# Side-chain swaps in a nanobody against a ficolin-1-like protein

The target was a ficolin-1-like protein from the nasuta subgroup, possibly a single domain of it.

Target sequence: MASFFLGLDKIHALTTEFSQELLVILEDFQGTEVFEKYERFAIADEDELYALNTLTPGSGTAGDSLIHNKFYNFSTYDRDNDASDKNCAEERKGAWWYKNCTRAQFTGIYNGTSSLGIYWSEFRNKTSLKKTIMMIRPRKISYIDDD

Starting nanobody (VHH): QVQLQESGGGLVAAGGSLRLSCAASGNTFNINPMGWYRQAPGKERELVASITSLGFTDYADSVKGRFTISRDNAKNTVYLAMASLKPEDTAVYYCAALKSDGIVIFASGDGVYNYWGQGTQVTVSS

Modelled complex:
């Protein structure tokens, strides 16, 4: 099943160039669609391990399952930067801003069981989701087009 | 807009290999994930493999260990190296990409791709 993630350097560059809103859109296997919006979202550069250093409280219909990972580093199966003695990314089969470990991940096993799946705890606990999308756009107040 | 052009399909004997290519052209800004789908006659289109610009990959169980997806970000081109081909791999293979008005930084699940190539036929003889 498909899962993908934009490059961390690109995300850092985009969120540093302009203040960005984050929109999370989720759909369960019953067709229910919910969202969570964050007024500001940014990640650090490679020297700071791409930490989730900017995240305002979320609002929307999904509930906020990302705020608990604020200030934690980005981890992959081969780069354990989490707050746990264990490699969260390897154990959860994903890549995320793991703490010890997470209440949400979009990089898990499609239709996986329990904490191995793609889930957002505030929406459907650890029940796997059918579709997840994260996208950013410049905040209208902070975005100035000088053309 | 974005144009996706597949190449590298053809006829190959079982156990053989092929390498598919898909080049994106046009307005390629914000092309994030790319992937390969396939559709055999009378069957629904299924995901074969996907890859992000960071290199995260996903594979269908049926091709795991035999197919390798790779991506050249500078050329906006994705490749599918297919080895140990079986007759059941016979299908039209479609390249897919996601581009949106906002910048998608992550997506997973079915139906996220909005650009498709014309397809290239792969036929594996027994």
């Amino acid at each position: 099943m498909a899962s993908f993630f934009l490059g961390l350097d690109k995300i850092h560059a985009l969120t540093t160039e302009f203040s960005q809103e984050l929109l999370v859109i989720l759909e369960d296997f019953q067709g229910t669609e919910v969202f969570e919006k964050y007024e500001r979202f940014a990640i650090a550069d490679e020297d700071e391990l791409y930490a989730l250093n900017t995240l305002t409280p979320g609002s929307g219909t999904a509930g906020d399952s990302l705020i608990h990972n604020k200030f934690y580093n980005f981890s992959t199966y081969d780069r354990d930067n989490d707050a746990s003695d264990k490699n969260c990314a390897e154990e959860r089969k994903g890549a995320w801003w793991y703490k010890n470990c997470t209440r949400a991940q979009f990089t898990g096993i499609y239709n996986g069981t329990s904490s191995l799946g793609i889930y957002w705890s505030e929406f459907r606990n650890k029940t796997s989701l059918k579709k997840t999308i994260m996208m950013i756009r410049p905040r209208k107040i902070s975005y100035i087009d000088d053309d | 807009q974005v144009q996706l052009q597949e190449s590298g399909g053809g006829l190959v004997a079982a156990g053989g290999s092929l390498r598919l290519s898909c080049a994106a052209s046009g307005n390629t800004f914000n092309i994030n994930p790319m992937g390969w789908y396939r559709q055999a006659p009378g069957k629904e289109r299924e995901l074969v493999a996907s890859i992000t610009s960071l290199g995260f990959t996903d594979y269908a169980d049926s091709v795991k260990g035999r197919f390798t997806i790779s991506r050249d970000n500078a050329k906006n081109t994705v490749y599918l190296a297919m080895a140990s081909l079986k007759p059941e791999d016979t299908a039209v293979y479609y390249c897919a990409a996601l581009k949106s008005d906002g910048i998608v930084i992550f997506a997973s699940g079915d139906g996220v791709y909005n650009y498709w190539g014309q397809g290239t036929q792969v036929t594996v003889s027994s």

Numbering is sequential along each chain, not an antibody scheme. The starting site comprised the target's N-terminal segment around Phe4 and a largely hydrophobic strand, Lys130 to Arg137. The binder's CDR3 paired backbone to backbone with that strand, while CDR1 and CDR2 lay against the N-terminal segment.

All structures and changes in binding were computed, and none was checked by experiment. Each trial applied swaps to the parent sequence, meaning the best binder up to that point.

## Trial 1: N32F + S108I

In CDR1, Asn32 touched target Phe4 and Leu6; in CDR3, Ser108 shared a backbone hydrogen bond with target Thr132. When assessed, the variant was predicted to perform like the parent sequence, which was kept. Ile108 added target Met1, Ser3, Tyr110 and Ile118, but Phe32 found no steady partner, so gain and loss may have cancelled.

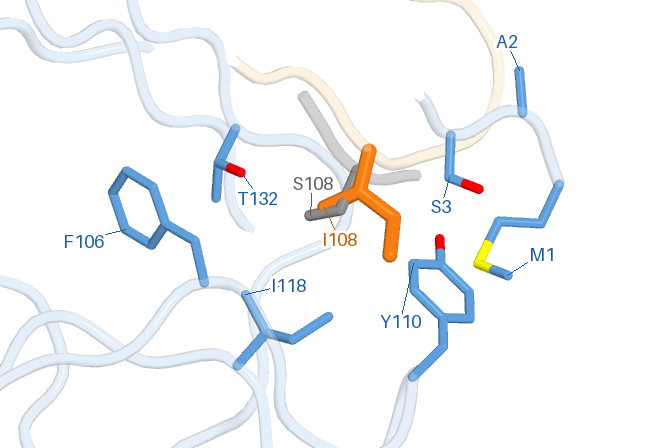
S108I is shown near target Tyr110, Ile118 and Thr132, with the old side chain gray, the new one orange and target residues blue. In every panel, a dashed line is a polar contact in that particular model; some don't hold up in repeat predictions, and the text doesn't count them.

## Trial 2: G109S

Gly109 in CDR3 made a backbone hydrogen bond with target Ala2. Applied to the parent sequence, G109S was computed to be binding-neutral and was not kept. Serine lost that bond and only grazed the target; new contacts from its neighbours may have compensated.

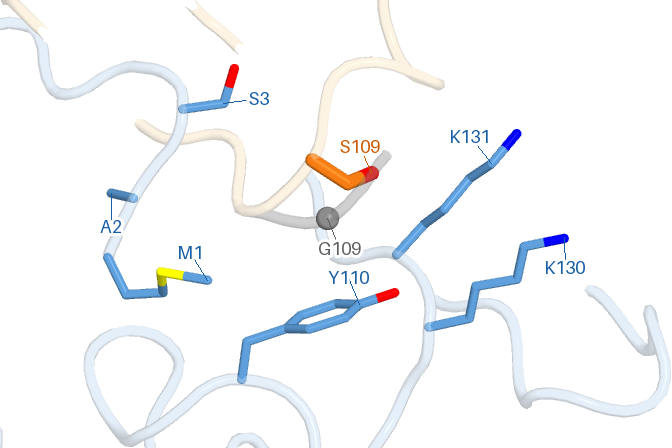
G109S is shown with target Ala2, Ser3, Lys130 and Lys131.

## Trial 3: L54E + Y113D

Leu54 in CDR2 rested on target Gly7, and Tyr113 in CDR3 brushed target Ala2. The change seemed to do nothing for predicted binding and was dropped. Glu54 merely skimmed target Leu14 and Asp113 had no lasting contact, suggesting both charges stayed solvated.

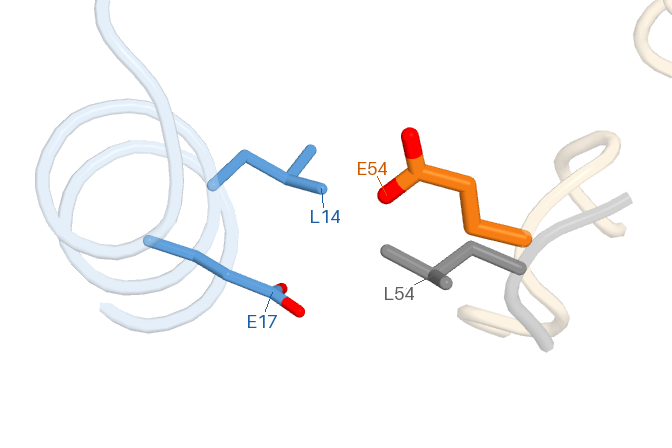
L54E appears near target Leu14 and Glu17, with the old binder laid onto the new pose.

## Trial 4: L98I + Y113Q

In CDR3, Leu98 lay against target Phe4, and Tyr113 grazed target Ala2. After the swaps, expected affinity matched that of the parent sequence, which stayed. Ile98 lost the Phe4 contact and Gln113 remained marginal, so neither position appeared to contribute much.

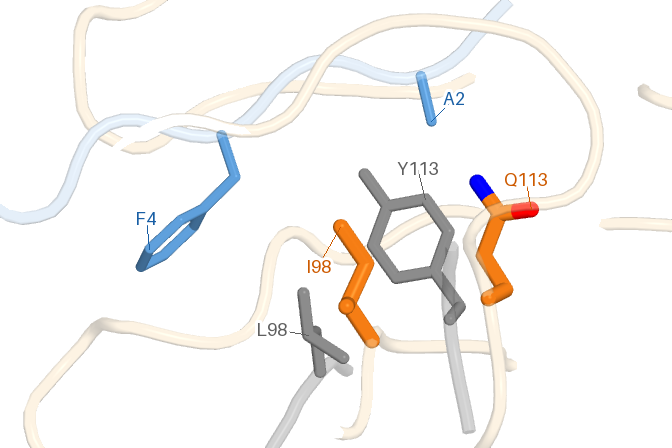
L98I + Y113Q is shown with target Ala2 and Phe4.

## Trial 5: T52Y + S53F

In CDR2, Thr52 touched target Phe4 and Phe5, and Ser53 hydrogen-bonded to the target's Gly7 backbone. The prediction was a probable wash, and neither swap was kept. Tyr52 met target Phe4 and Leu6 while Phe53 settled on nothing, so the rings apparently buried little extra surface.

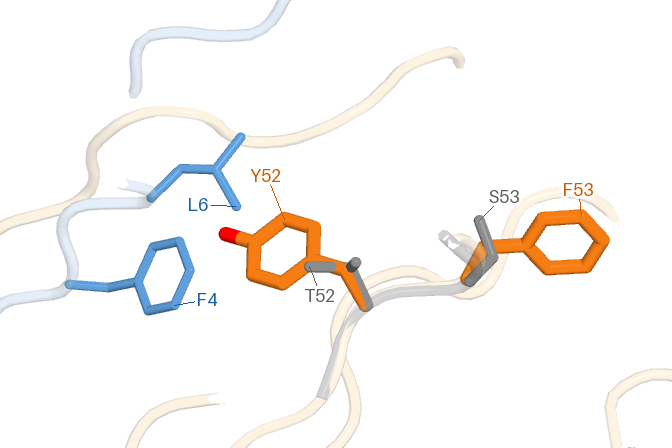
T52Y + S53F appears beside target Phe4 and Leu6, with the old binder laid onto the new pose.

## Trial 6: L54K + G109N

Binder Leu54 contacted target Gly7, and Gly109 bonded to target Ala2. On assessment, modelled binding resembled that of the parent sequence, which was retained. Lys54 only brushed target Leu14 and Glu17. Asn109 reached the target's Lys130 backbone, plausibly trading one hydrogen bond for another.

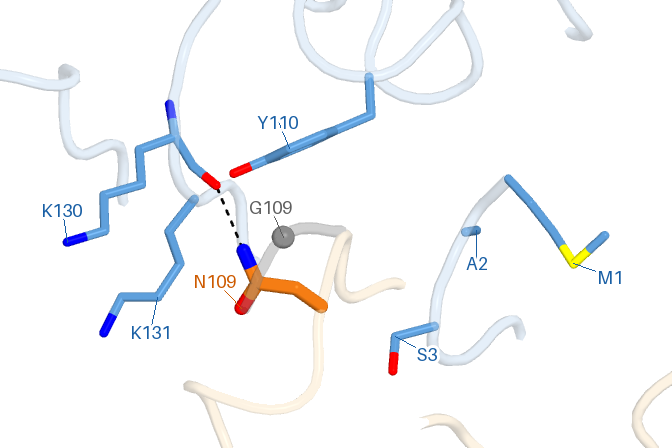
G109N is shown with target Ala2, Lys130 and Lys131.

## Trial 7: L98I + A107L

Both CDR3 residues touched target Phe4; Ala107 also bonded to its backbone and met target Ile133. Applied together, the swaps were predicted to be binding-neutral and were set aside. Ile98 again lost its contact, and Leu107 simply kept alanine's partners, apparently gaining nothing from its size.

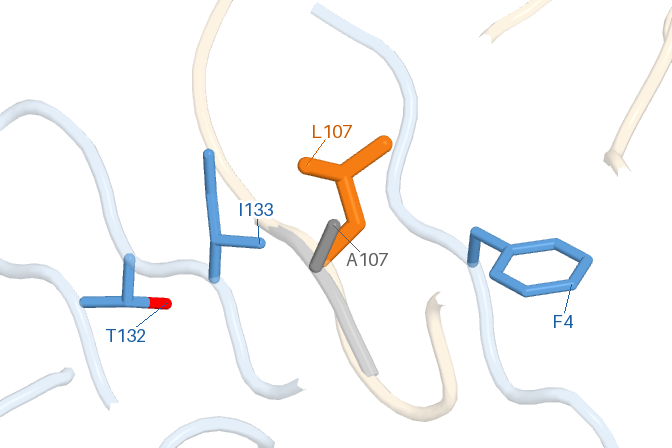
A107L is shown with target Phe4, Thr132 and Ile133.

## Trial 8: N32Y + I103L

Binder Asn32 touched target Phe4 and Leu6, while Ile103 in CDR3 sat against target Leu14 and Ile136. The change seemed to leave computed binding alone and was not adopted. Tyr32 disengaged. Leu103 preserved both contacts and the backbone bond to Ile136, suggesting either isomer fitted.

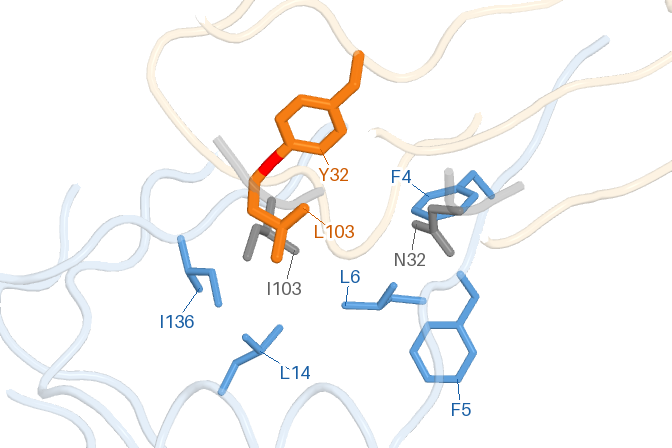
N32Y + I103L is shown with target Phe4, Leu6, Leu14 and Ile136.

## Trial 9: S100T + S108V

In CDR3, Ser100 had no steady partner, and Ser108 offered only its backbone bond to target Thr132. After the swaps, the binder showed a predicted gain in affinity and became the parent sequence.

Thr100 reached target Met135, Val108 kept the bond while adding target Ser3 and Ile118, and binder Phe106 gained target Trp96. Both new residues are β-branched, which may have steadied the extended loop while covering nonpolar surface. Neither was tested alone.

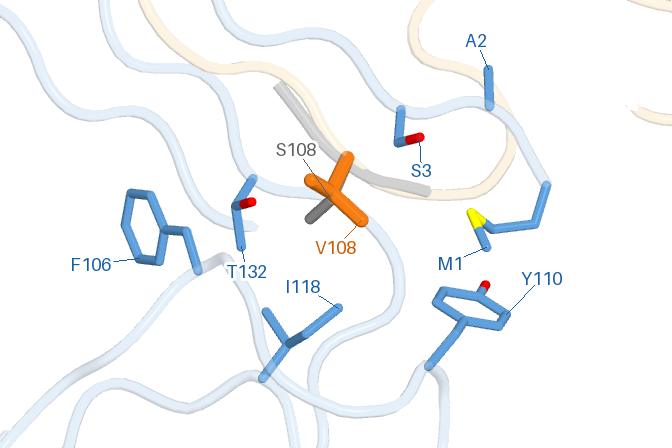
S108V is shown with target Ser3, Ile118 and Thr132.

## Trial 10: A107L + G109E

Binder Ala107 and Gly109 made backbone bonds to target Phe4 and Ala2, respectively. The prediction was a probable impairment, and the pair was discarded. The complex could not be modelled reliably, leaving no contacts to explain why. Leu107 had been tolerated earlier, so suspicion fell tentatively on the glutamate.

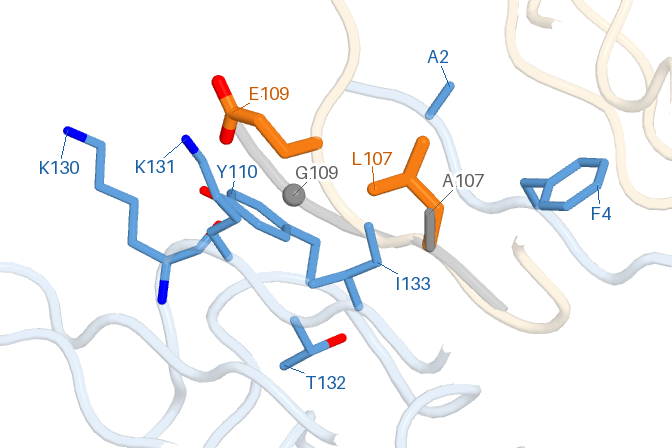
A107L + G109E is shown with target Ala2, Phe4 and Lys130.

## Trial 11: A107Y

Binder Ala107 held target Phe4 through its backbone. When assessed, A107Y was predicted to perform like the parent sequence and went no further. Tyrosine kept the bond and covered target Ala2, Ser3, Phe4 and Ile133, but binder Asn32 and Pro33 lost Phe4, perhaps offsetting this.

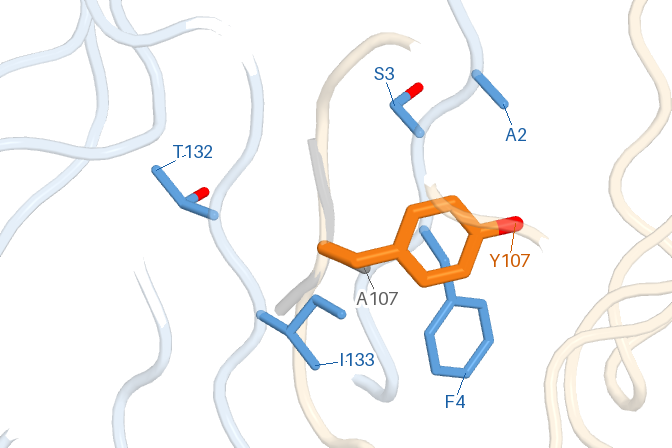
A107Y is shown with target Ala2, Ser3, Phe4 and Ile133.

## Trial 12: I105L + F106G

In CDR3, Ile105 nestled among target Leu6, Ile11, Phe41, Met134 and Ile136; binder Phe106 met target Phe5, Trp96, Trp97, Thr107 and Met134. Applied jointly, the swaps were computed to be binding-neutral and were not kept. Leu105 retained most of the packing, while Gly106 kept only its backbone bond to target Met134. One swap may have masked the other.

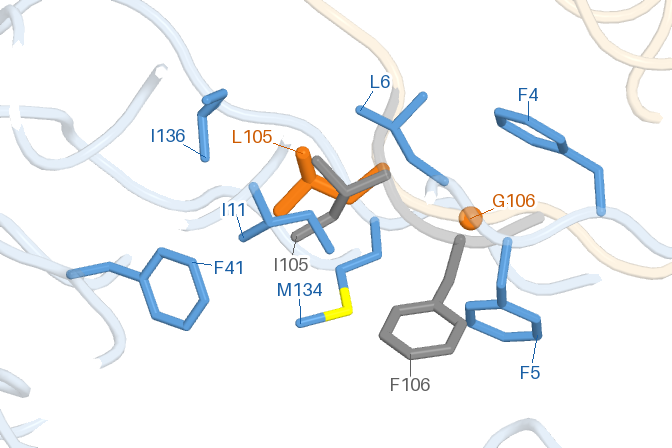
I105L + F106G is shown with target Ile11, Phe41, Met134 and Ile136.

## Trial 13: A107P + D110E

In CDR3, Ala107 made a backbone bond to target Phe4, and Asp110 both touched and backbone-bonded to target Lys130. The change seemed to help predicted binding greatly, and this variant became the parent sequence.

Neither new residue held a steady contact, and the pose shifted. Binder Asn32, Pro33 and Val104 left target Phe4, while in CDR2 Leu54 gained target Ile11 and Phe56 gained target Phe4 and Gly7. Proline stiffens the backbone and lacks an amide hydrogen to donate, which may have favored this arrangement, though the swaps were never separated.

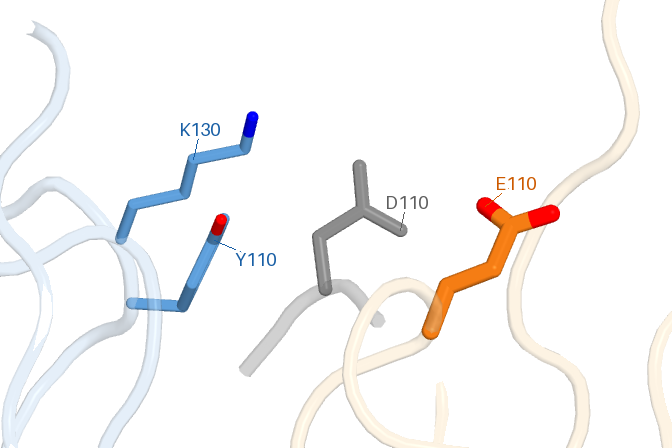
D110E is shown with target Tyr110 and Lys130.

## Trial 14: V104I

Val104 in CDR3 lightly touched target Ile133, Met134 and Met135. After V104I, the binder was expected to lose affinity, so valine stayed. Isoleucine packed more fully against Ile133 and Met135, and the contacts did not explain the loss.

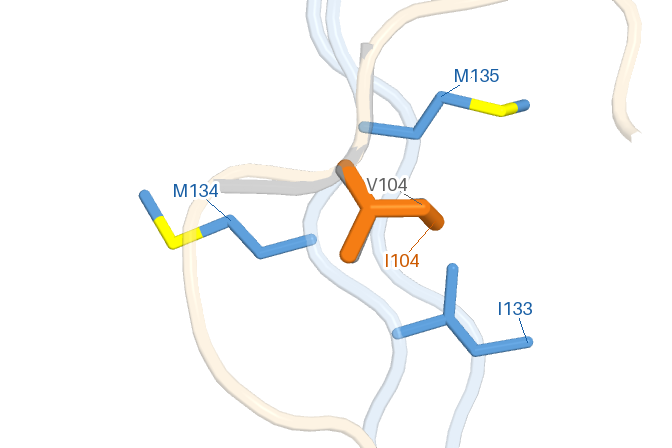
V104I is shown with target Ile133, Met134 and Met135.

## Trial 15: V104L + F106Y

Binder Val104 skimmed the target strand, and binder Phe106 lay among target Phe74, Trp96, Trp97, Thr107 and Met134. The prediction was a probable large impairment, and the parent sequence stood.

Leu104 still only grazed the strand. Tyr106 lost target Trp97, added target Phe4 and Phe106, and hydrogen-bonded to the target's Ala95 backbone. Burying a hydroxyl among aromatic rings may have been costly, but so may the extra bulk at 104.

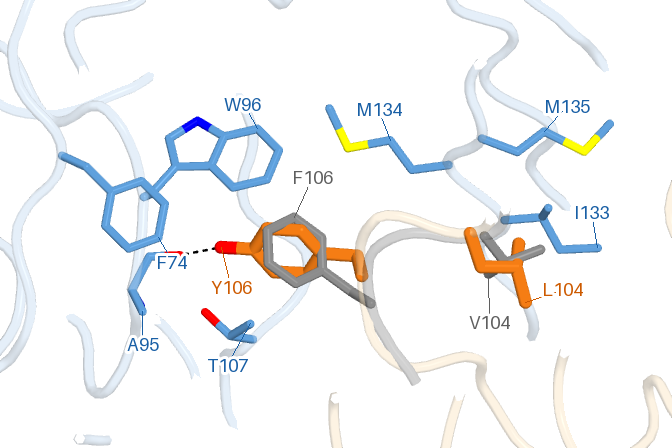
V104L + F106Y is shown with target Phe74, Ala95, Trp96 and Met134.

## Trial 16: T57V + V112A

Thr57 in CDR2 brushed target Ser3, and Val112 in CDR3 rested on target Lys131 and Ile133. On assessment, predicted binding was level with the parent sequence, which remained. Val57 made no lasting contact, and Ala112 kept both partners, so a methyl group apparently sufficed.

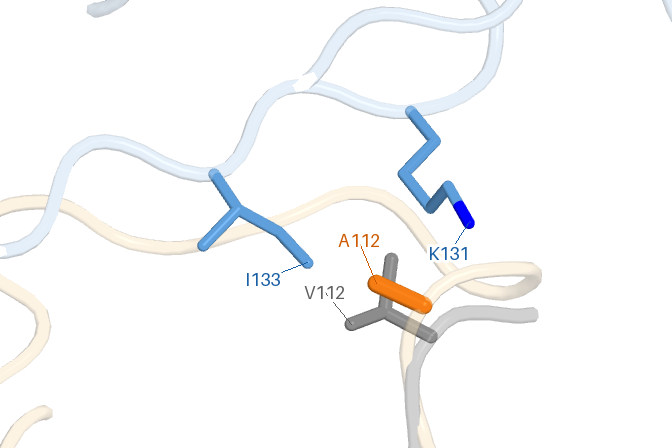
V112A is shown with target Lys131 and Ile133.

## Trial 17: I105L

Binder Ile105 touched target Ile11, Phe41 and Met134, with a backbone bond to the last. Applied to the parent sequence, I105L was predicted to favor binding and was carried forward.

Leucine kept those contacts and added target Ile136, while binder Val108 gained target Phe106, Tyr110 and Ile118. Moving the branch one carbon outward probably fitted this hydrophobic pocket better in the shifted pose.

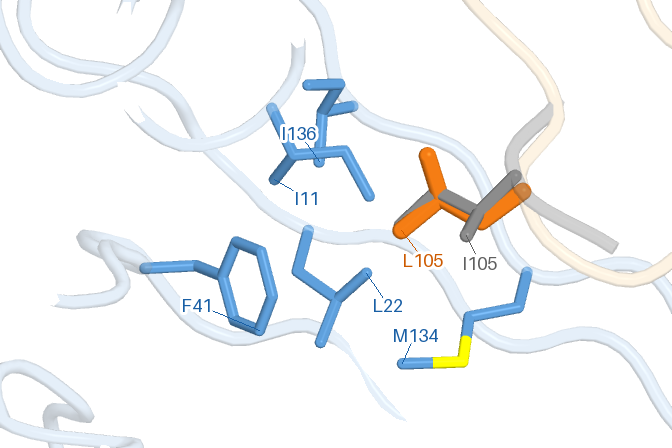
I105L is shown with target Ile11, Phe41, Met134 and Ile136.

## Trial 18: T100I + G102Q

In CDR3, Thr100 grazed target Met135, and Gly102 skimmed target Met135 through Arg137. The change seemed to hurt modelled binding and was dropped. Both new side chains lay against Met135, and Gln102 also met Arg137. However, binder Val104 lost target Met135 and Val108 lost target Phe106 and Tyr110, suggesting that bulk here unsettled the rest of the loop.

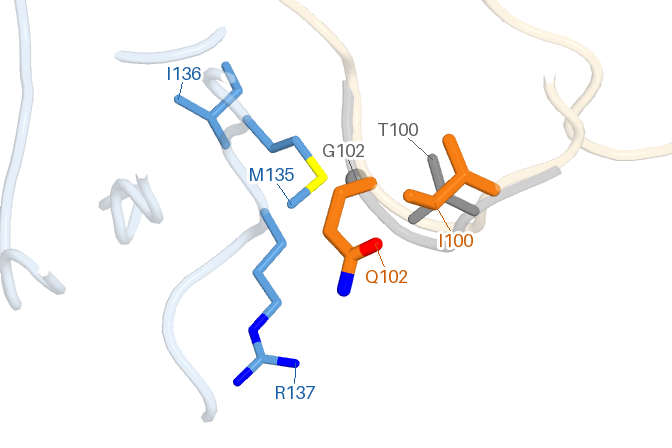
T100I + G102Q is shown with target Met135, Ile136 and Arg137.

## S100T + I105L + A107P + S108V + D110E

The best design came from trial 17 and carried these five CDR3 swaps. It was predicted to bind far better than the start, with a confidently modelled interface.

Final sequence: QVQLQESGGGLVAAGGSLRLSCAASGNTFNINPMGWYRQAPGKERELVASITSLGFTDYADSVKGRFTISRDNAKNTVYLAMASLKPEDTAVYYCAALKTDGIVLFPVGEGVYNYWGQGTQVTVSS

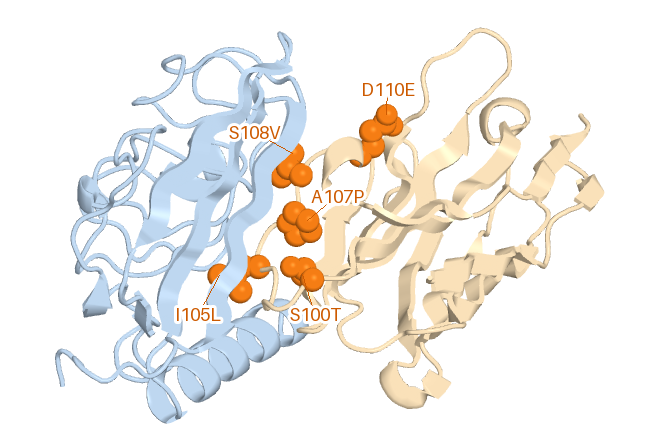
The whole final complex is shown with the target pale blue, the binder pale orange and side chains that differ from the start as orange spheres.

## What this target wants from a binder

The predictions favored a hydrophobic CDR3 paired with the target strand, with binder positions 103, 105 and 108 backbone-bonded to target Ile136, Met134 and Thr132. Leucine was preferred at 105, and either isoleucine or leucine served at 103. Binder Phe106 occupied the aromatic pocket around target Trp96, although glycine was tolerated alongside I105L in the earlier pose. A small nonpolar residue sufficed at 112.

Binder Thr100 with Val108, and Pro107 with Glu110, were favored as pairs. The latter brought the largest predicted gain, in a pose that set binder Leu54 and Phe56 against the target's N-terminal helix.

The predictions argued against enlarging binder Val104, and against A107L + G109E, T100I + G102Q and especially V104L + F106Y. The CDR1 and CDR2 swaps showed no computed benefit, though most preceded the pose shift. Extra contacts alone were a poor guide, since several larger side chains touched more of the target without improving predicted binding.